# Varying an antibody Fv against a bacterial CRM domain-containing protein

A loop glutamine stands out at this binding site, drawing hydrogen bonds from both CDR-H1 and CDR-H2 of the starting antibody. It belongs to a bacterial CRM domain-containing protein, which presents a surface of loops and helices to the binder, an Fv made of VH and VL.

Target sequence: MPLTKNQTRYLRTLAHSLKPVVIVGQSGITKAVLDEIAGSLEHHELIKIKMHDAEREERSAMIKHVLQVTQAELVQVIGRIGIFYRRGEKARITLP

Starting design: VH: QVQLVQSGAEVKKPGASVKVSCKAFGYTFTQKLIHWVRQAPGQGLEWVGWINTSNGDTNYAQKFQGRVTMTRDTSISTAYMELSRLRSDDTAVYYCARNKPILPVFDIWGQGTMVTVSS VL: DIQMTQSPSSVSASVGDRVTIACRASESIFSLLNWYQQRPGKAPQLLIYAASGLQSGVPSRFSGSGSGTDFTLTINSLQPEDFATYYCQQGYDLPLTFGGGTKLEIK

Predicted complex (target, then binder):
Amino acid sequence: MPLTKNQTRYLRTLAHSLKPVVIVGQSGITKAVLDEIAGSLEHHELIKIKMHDAEREERSAMIKHVLQVTQAELVQVIGRIGIFYRRGEKARITLP
Amino acid sequence: QVQLVQSGAEVKKPGASVKVSCKAFGYTFTQKLIHWVRQAPGQGLEWVGWINTSNGDTNYAQKFQGRVTMTRDTSISTAYMELSRLRSDDTAVYYCARNKPILPVFDIWGQGTMVTVSS
Amino acid sequence: DIQMTQSPSSVSASVGDRVTIACRASESIFSLLNWYQQRPGKAPQLLIYAASGLQSGVPSRFSGSGSGTDFTLTINSLQPEDFATYYCQQGYDLPLTFGGGTKLEIK
Repeated sequence: MPLTKNQTRYLRTLAHSLKPVVIVGQSGITKAVLDEIAGSLEHHELIKIKMHDAEREERSAMIKHVLQVTQAELVQVIGRIGIFYRRGEKARITLP
Repeated sequence: QVQLVQSGAEVKKPGASVKVSCKAFGYTFTQKLIHWVRQAPGQGLEWVGWINTSNGDTNYAQKFQGRVTMTRDTSISTAYMELSRLRSDDTAVYYCARNKPILPVFDIWGQGTMVTVSS
Repeated sequence: DIQMTQSPSSVSASVGDRVTIACRASESIFSLLNWYQQRPGKAPQLLIYAASGLQSGVPSRFSGSGSGTDFTLTINSLQPEDFATYYCQQGYDLPLTFGGGTKLEIK
């Protein structure tokens, strides 16, 4: 189910103080990086990913790919930071 | 203009080593991976490995592990691939290619370096 | 390792024809499939990235489609300069792998 406007707003407030848990560097969004992202989503449910040294179009393509592979929801993009949410088996975050 | 310029053709005997250079122009060398891809005469493309140009980390295809060494010199924006213990089936054109940091897409290719291994 | 299978291995066609080249991955690579053109004696050149993205400077008669394991490159209204070998390449998992190529010959 897509996030509602209220759920997205709630997740943005939770994300404000988070630090990036994954940094995507020169090697790009390989399977190994995607596995790390999926694991981080399962553990934290709400994560920040930093897209170091990528241009706007490259960042957009990466975001699309992450969403396709992990089935996460995009909460927000701020510059070179993407904020993603996926409910884990052991829910840590209760959405409104 | 963005380009990759490779060193000239090499003729080697079996058992020797070859070192091919790849000089980058027109972009910040340390921001993009350099891959090496080879093509035997009349054959397809085969990935050899990559080097992270900023920190020197490498990843090699298993069949080349132990025989290939990739390095770079950031002061002259140049990547190198050295292949040792050459044999006749290493005869190929060796390409360097750049990828973008997000998708493994080879957007700029060097002109290729023919390496011929013969008795 | 992810095996990439191209078909056909060669094709002959006339100027103005529509040509379709297939590429199949041995496991899902999602949309991380790229297409290259290699003219005789030249380095490969990027045509299509991420299954369907057209590289800058590539004529619009080239298009790509597919996801998962099955991908196609289509050339609409074939031109004489399209005589070349075409390779697909998966960008999902190491080692990066290429299809065996499709040689396009103009009748």

All structures and binding effects here are computed estimates, and only experiments could confirm them.

Each trial alters the incumbent, the best design so far, and is compared with it. Binder residues carry a VH or VL label, and all others belong to the target. Numbering runs sequentially along each chain and follows no antibody scheme.

## Trial 1: VL L32I

VL L32I leaves predicted binding about the same. In CDR-L1, leucine and isoleucine both rest against His65 on a target helix. Nearby, VL Phe30 gains contact with Gln68 and VL Tyr92 with His65, while VH Pro101 loses Glu58. Moving the branch of this hydrophobic side chain seems to matter little, and the starting design remains the incumbent.

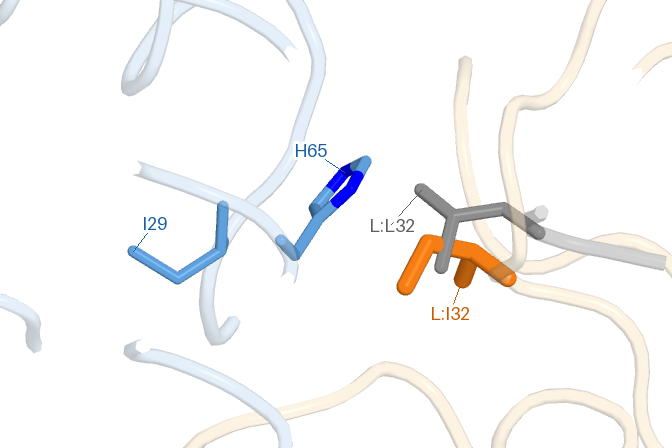
VL L32I is shown with the old side chain in gray, the new one in orange, and target Ile29 and His65 in blue. The close-ups each come from a single predicted structure, whose polar contacts are dashed; the text goes by what most predictions agree on, which may be fewer bonds.

## Trial 2: VH K100R

VH K100R is expected to reduce affinity. The CDR-H3 lysine lies against target Glu58. Arginine keeps the positive charge but ends in a broader, flatter group, which may fit less well. The variant cannot be placed reliably on the target, so that explanation is tentative. Lysine stays.

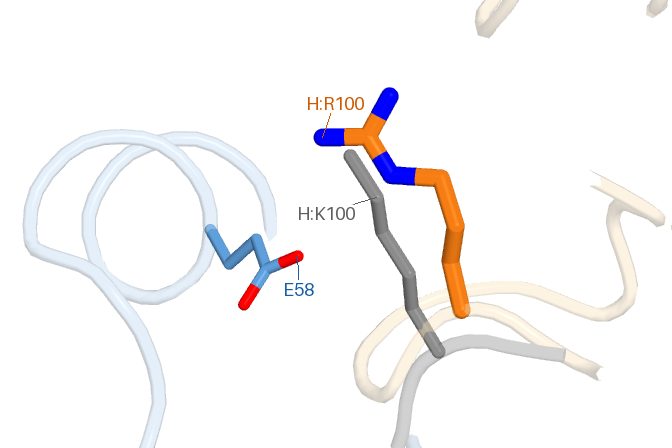
VH K100R is shown beside target Glu58.

## Trial 3: VL Y92W

With VL Y92W, predicted binding is weaker. The CDR-L3 tyrosine forms a main-chain hydrogen bond with target Lys31 and nestles against Lys31 and Leu34. Tryptophan's larger ring system might crowd this spot, although the modelled complex is too uncertain to show its contacts. The incumbent keeps tyrosine.

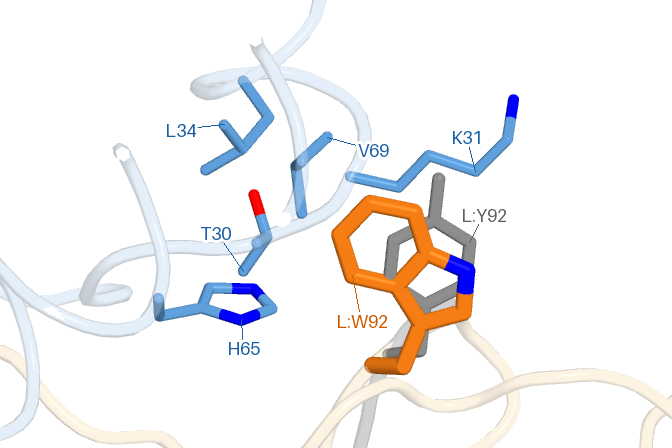
VL Y92W appears with target Thr30, Lys31, Leu34, His65 and Val69.

## Trial 4: VH P101S

Predicted binding is also weaker after VH P101S. This CDR-H3 proline touches target Glu58, and its ring restricts the backbone. Serine could loosen the loop, but there is no dependable structure of the variant against which to check the idea. Proline is retained.

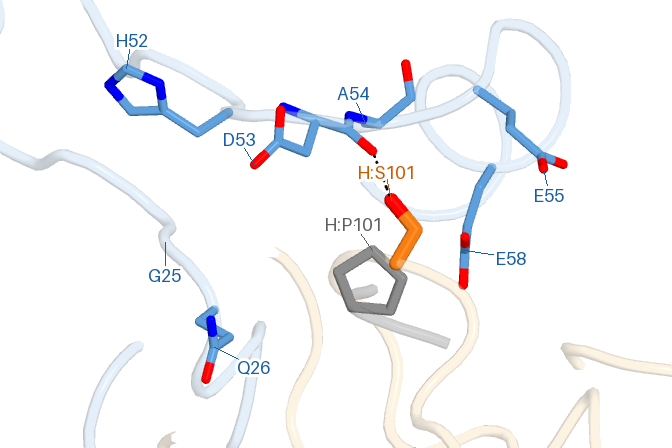
VH P101S is drawn near target residues including Gln26, His52, Ala54 and Glu58.

## Trial 5: VH I102W

VH I102W is expected to reduce affinity. The CDR-H3 isoleucine sits among target Ala54, Glu58, Arg59 and Met62, with its backbone hydrogen-bonded to that of Ile29. Tryptophan is plausibly too bulky for this pocket, though the prediction gives no trustworthy arrangement for it. The substitution is dropped.

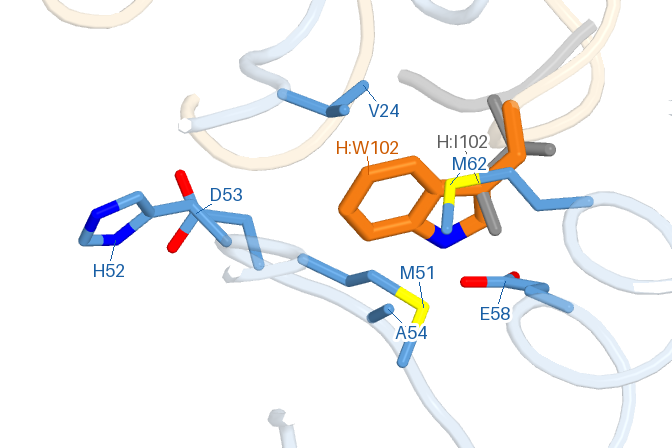
VH I102W is shown among target residues including Val24, Met51, Ala54, Glu58 and Met62.

## Trial 6: VH K32Y

VH K32Y is expected to enhance affinity, and the variant becomes the incumbent. At this CDR-H1 position, lysine and tyrosine both only graze target Gln26, so direct contact does not explain the gain.

The differences lie elsewhere: the backbone of VH Gln31 gains a hydrogen bond to His52, VH Pro104 meets target Thr30, and VH Pro101 leaves Glu58. Replacing a flexible, charged side chain with an aromatic ring may help settle the neighbouring loops.

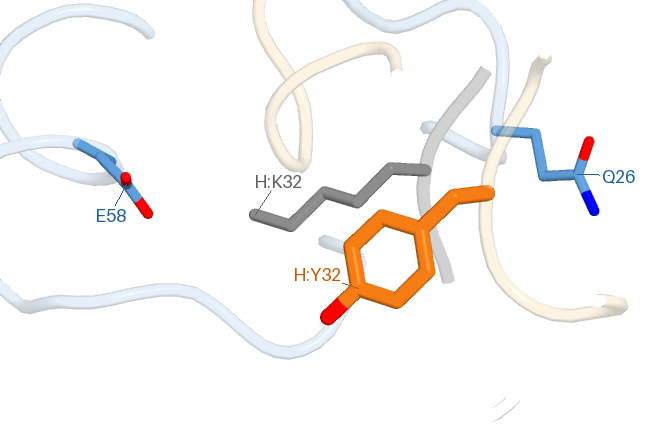
VH K32Y appears with target Gln26 and Glu58.

## Trial 7: VH I102V

VH I102V makes little difference to predicted binding. In the new incumbent, the isoleucine reaches target Val24, Met51 and His52 as well as its earlier partners. Valine, a carbon shorter, keeps the backbone bond to Ile29 and contact with His52, Ala54, Glu58 and Met62, but loses Val24, Met51 and Arg59. A new contact between VH Trp50 and Ser27 may partly compensate. The incumbent stands.

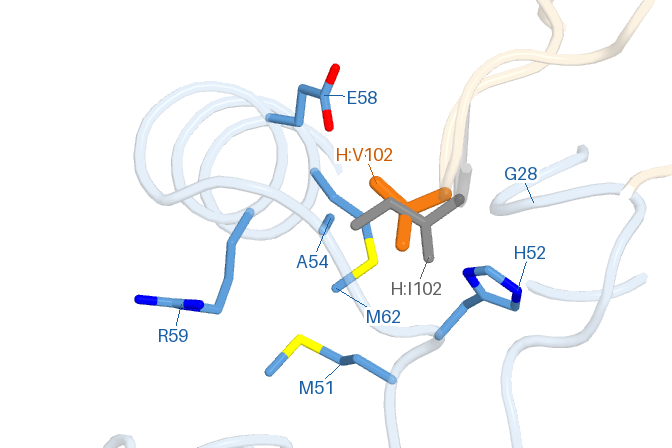
VH I102V is drawn with target residues including Met51, His52, Ala54, Arg59 and Met62.

## Trial 8: VH L33D

Expected affinity is essentially unchanged by VH L33D. The CDR-H1 leucine leans on target Gln26 and Ser27 and hydrogen-bonds to Gln26 through its backbone. Aspartate instead forms hydrogen bonds with both polar residues.

VH Asn52 also gains a bond to Gln26, and VH Trp50 meets Ser27. However, VH Asn99 loses its bond to the Gln26 backbone, and VH Pro104 parts from target Thr30. These exchanges appear to cancel, perhaps in part because removing water from a carboxylate is costly. Aspartate is not carried forward.

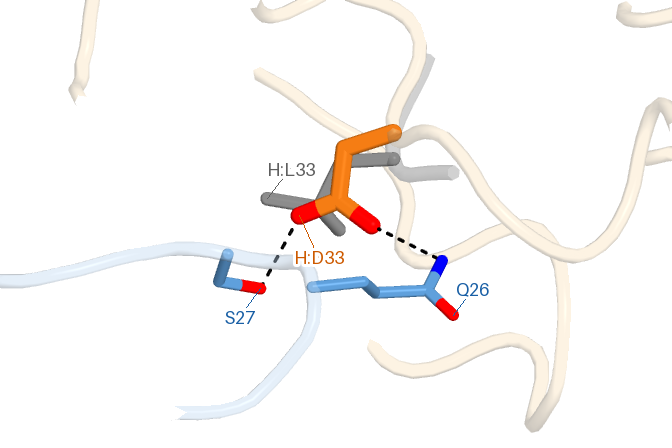
VH L33D is shown beside target Gln26 and Ser27.

## Trial 9: VH I102L

Predicted binding is much stronger with VH I102L, which joins VH K32Y in the incumbent. Leucine preserves the backbone bond to Ile29 and the contacts with Val24, Met51, His52, Ala54, Arg59 and Met62, giving up only Glu58. Around it, VH Trp50 gains target Ser27 and Thr30, and VH Pro101 returns to Glu58.

The two side chains are the same size, so shape is the likely cause. Leucine branches farther from the backbone, which may let it fill this largely hydrophobic pocket while its neighbours sit more comfortably.

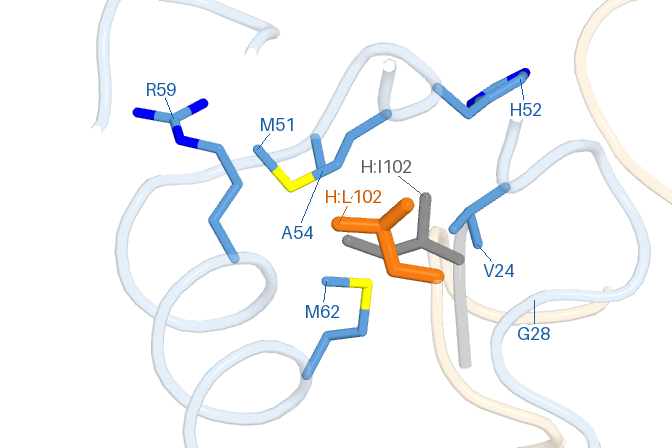
VH I102L appears among target residues including Val24, Met51, His52, Ala54 and Met62.

## Trial 10: VH Q31S

VH Q31S has no appreciable effect on predicted binding. This CDR-H1 residue hydrogen-bonds to target His52 through its main chain, and serine does so just as glutamine does. That probably explains why the side chain can shrink without cost. Glutamine stays.

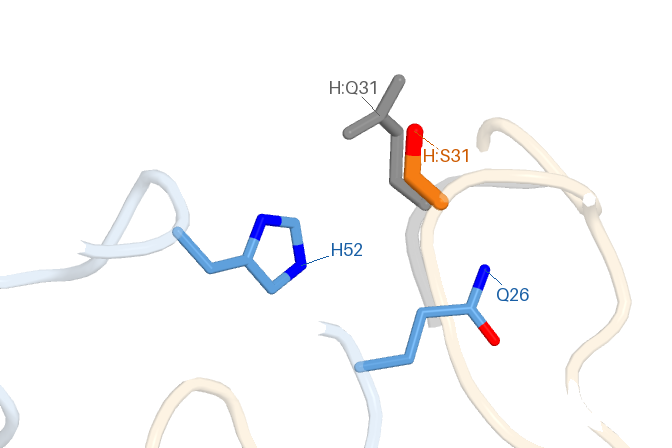
VH Q31S is drawn with target Gln26 and His52.

## Trial 11: VH L102N

VH L102N is expected to reduce affinity. Asparagine keeps the Ile29 bond, still touches His52 and Met62, and adds a hydrogen bond to the His52 backbone. It loses Val24, Met51, Ala54 and Arg59. Although VL Tyr49 gains Glu58, VH Gln31 loses its His52 bond, and VH Pro101 separates from Ala54 and Glu58.

Asparagine resembles leucine in outline but is polar, and its added bond apparently cannot replace the lost nonpolar packing. Leucine is kept.

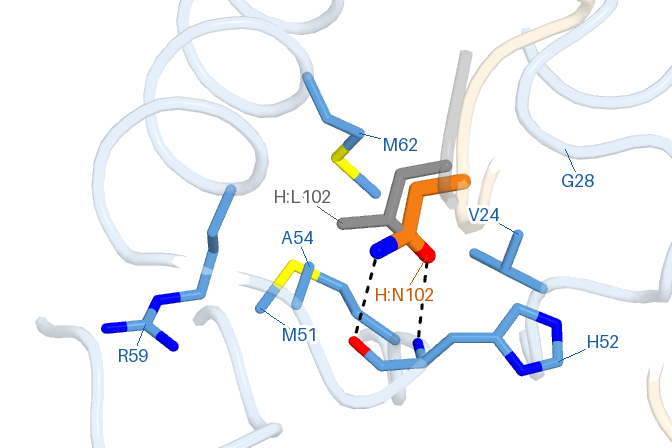
VH L102N is shown with target residues including Val24, Met51, His52, Arg59 and Met62.

## Trial 12: VH T30S and VH N99S

Together, VH T30S and VH N99S leave expected affinity about level. In CDR-H1, serine maintains threonine's backbone bond to target Gln26. In CDR-H3, serine loses asparagine's bond to the Gln26 main chain and finds no lasting partner on the target.

Elsewhere, the backbones of VH Leu102 and VH Leu103 gain bonds to Glu58, and VH Leu102 also presses against it. In exchange, VH Lys100 loses a salt bridge to Glu58, VH Pro101 loses contact with it, and VH Leu33 loses its Gln26 bond. Gains and losses seem balanced, and neither substitution is adopted.

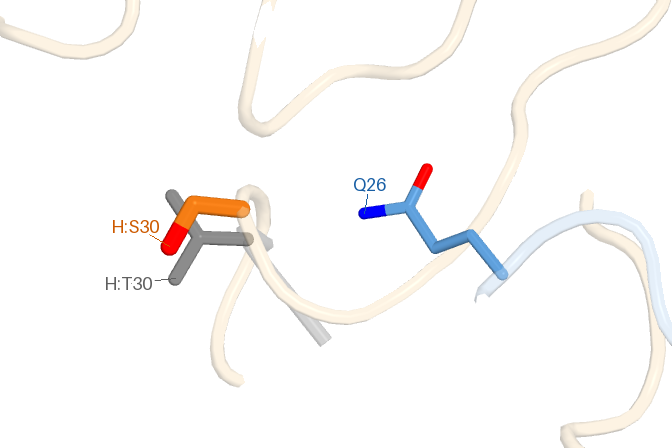
VH T30S appears next to target Gln26.

## Trial 13: VH L33A and VL G53T

Combining VH L33A with VL G53T makes predicted binding stronger, and both enter the incumbent. Alanine retains leucine's backbone bond and contact with Gln26 but no longer reaches Ser27. In CDR-L2, where glycine has no consistent target contact, threonine brushes Glu57 and Ala61.

VH Asn99 now touches Ser27, and VH Leu102 gains both contact and a backbone bond with Glu58. Lost are the VH Gln31 bond to His52, the VH Trp50 contact with target Thr30 and the VH Lys100 salt bridge. Alanine may make room at the target loop, or threonine may support the helical edge of the site, but neither is tested alone, so the gain belongs to the pair.

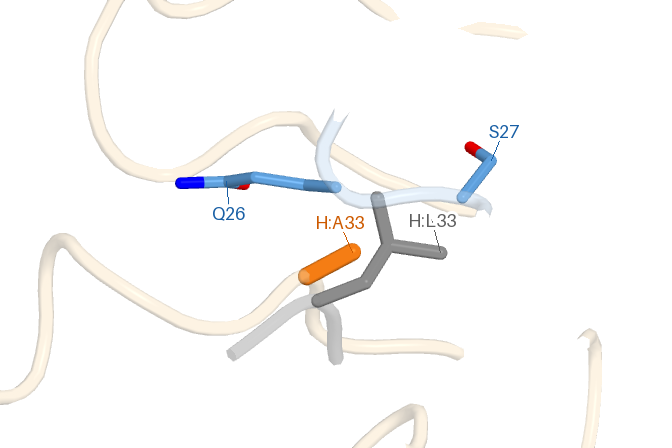
VH L33A is drawn beside target Gln26 and Ser27.

## Trial 14: VL Y92N

Predicted binding is weaker with VL Y92N. The incumbent's tyrosine lies against target Lys31, Leu34 and His65 and shares a backbone bond with Lys31. Asparagine lacks that bond and only skims Lys31 and His65. VL Phe30 picks up His65, but VH Asn99 loses Gln26 and Ser27, and VH Pro104 loses Ile29. The tyrosine ring may therefore help seat both chains, and it is retained.

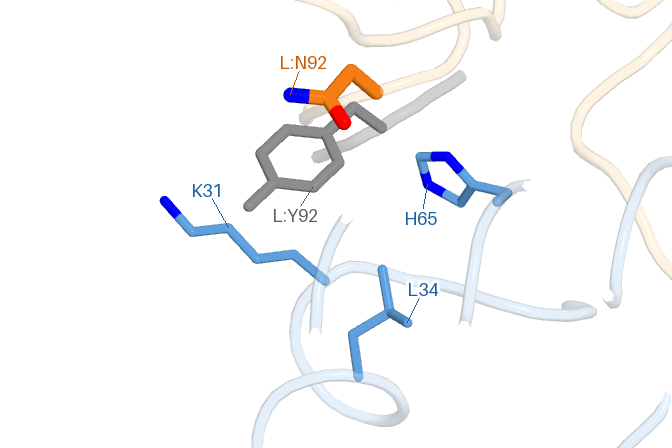
VL Y92N is shown with target Lys31, Leu34 and His65.

## Trial 15: VH K100S

VH K100S is expected to leave affinity much as it is. Serine replaces lysine's contact with Glu58 by a hydrogen bond, and VH Pro104 gains target Thr30. A positive charge thus seems dispensable in this incumbent, which fits the idea that arginine's earlier difficulty comes from its shape. Lysine remains.

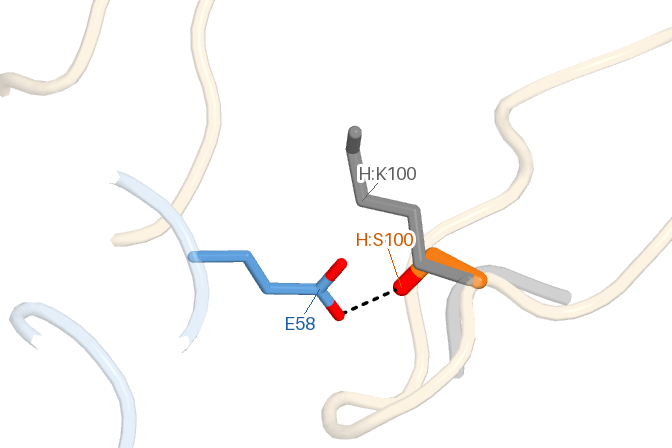
VH K100S appears beside target Glu58.

## Trial 16: VL F30Q and VL D93W

VL F30Q with VL D93W is expected to reduce affinity sharply. The CDR-L1 phenylalanine rests on target Gln68 and Val69, whereas glutamine meets His65 and Val69. In CDR-L3, tryptophan keeps aspartate's contact with Lys31 and adds target Ala32.

These modest shifts do not explain so large a drop. Possible causes are the loss of an aromatic face beside Val69 and of a negative charge near Lys31, but the trial cannot separate them. Neither substitution is kept.

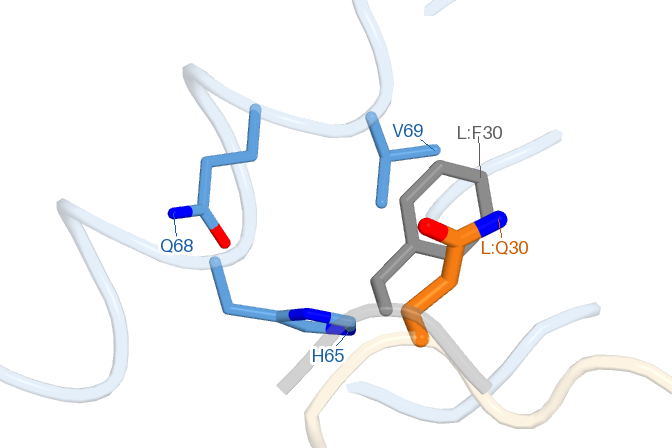
VL F30Q is drawn with target His65, Gln68 and Val69.

## The design with VH K32Y, VH L33A, VH I102L and VL G53T

The best design overall is the incumbent from trial 13. Its predicted binding is much stronger than that of the starting design, and its interface is modelled with confidence.

Final design: VH: QVQLVQSGAEVKKPGASVKVSCKAFGYTFTQYAIHWVRQAPGQGLEWVGWINTSNGDTNYAQKFQGRVTMTRDTSISTAYMELSRLRSDDTAVYYCARNKPLLPVFDIWGQGTMVTVSS VL: DIQMTQSPSSVSASVGDRVTIACRASESIFSLLNWYQQRPGKAPQLLIYAASTLQSGVPSRFSGSGSGTDFTLTINSLQPEDFATYYCQQGYDLPLTFGGGTKLEIK

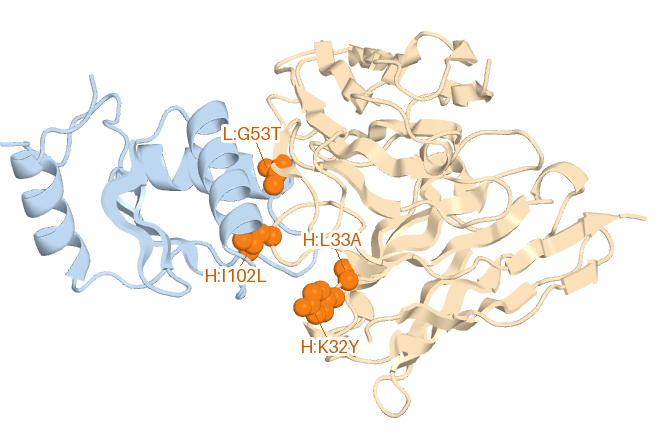
The whole final complex is shown with the target in pale blue, the binder in pale orange, and side chains that differ from the start as orange spheres.

## What this target wants from a binder

The predictions favor leucine at VH 102, in the pocket around target Met51, Ala54 and Met62, with its backbone bonded to Ile29. Isoleucine and valine serve less well, and both bulky tryptophan and polar asparagine are disfavored. Beside it, proline is preferred to serine at VH 101, while VH 100 accepts lysine or serine near Glu58.

Target Gln26 is held by hydrogen bonds from VH 30, 33, 53 and 99, many involving main-chain atoms, which may explain why several side-chain changes are tolerated in this region. The favored combination has tyrosine at VH 32, and alanine at VH 33 paired with threonine at VL 53.

Against the target helices, the predictions favor tyrosine at VL 92, bridging Lys31, Leu34 and His65, and leucine or isoleucine at VL 32. They also favor keeping VL Phe30 and VL Asp93 over replacing them jointly with glutamine and tryptophan. Other choices to avoid, on the computed evidence, are tryptophan or asparagine at VL 92 and arginine at VH 100.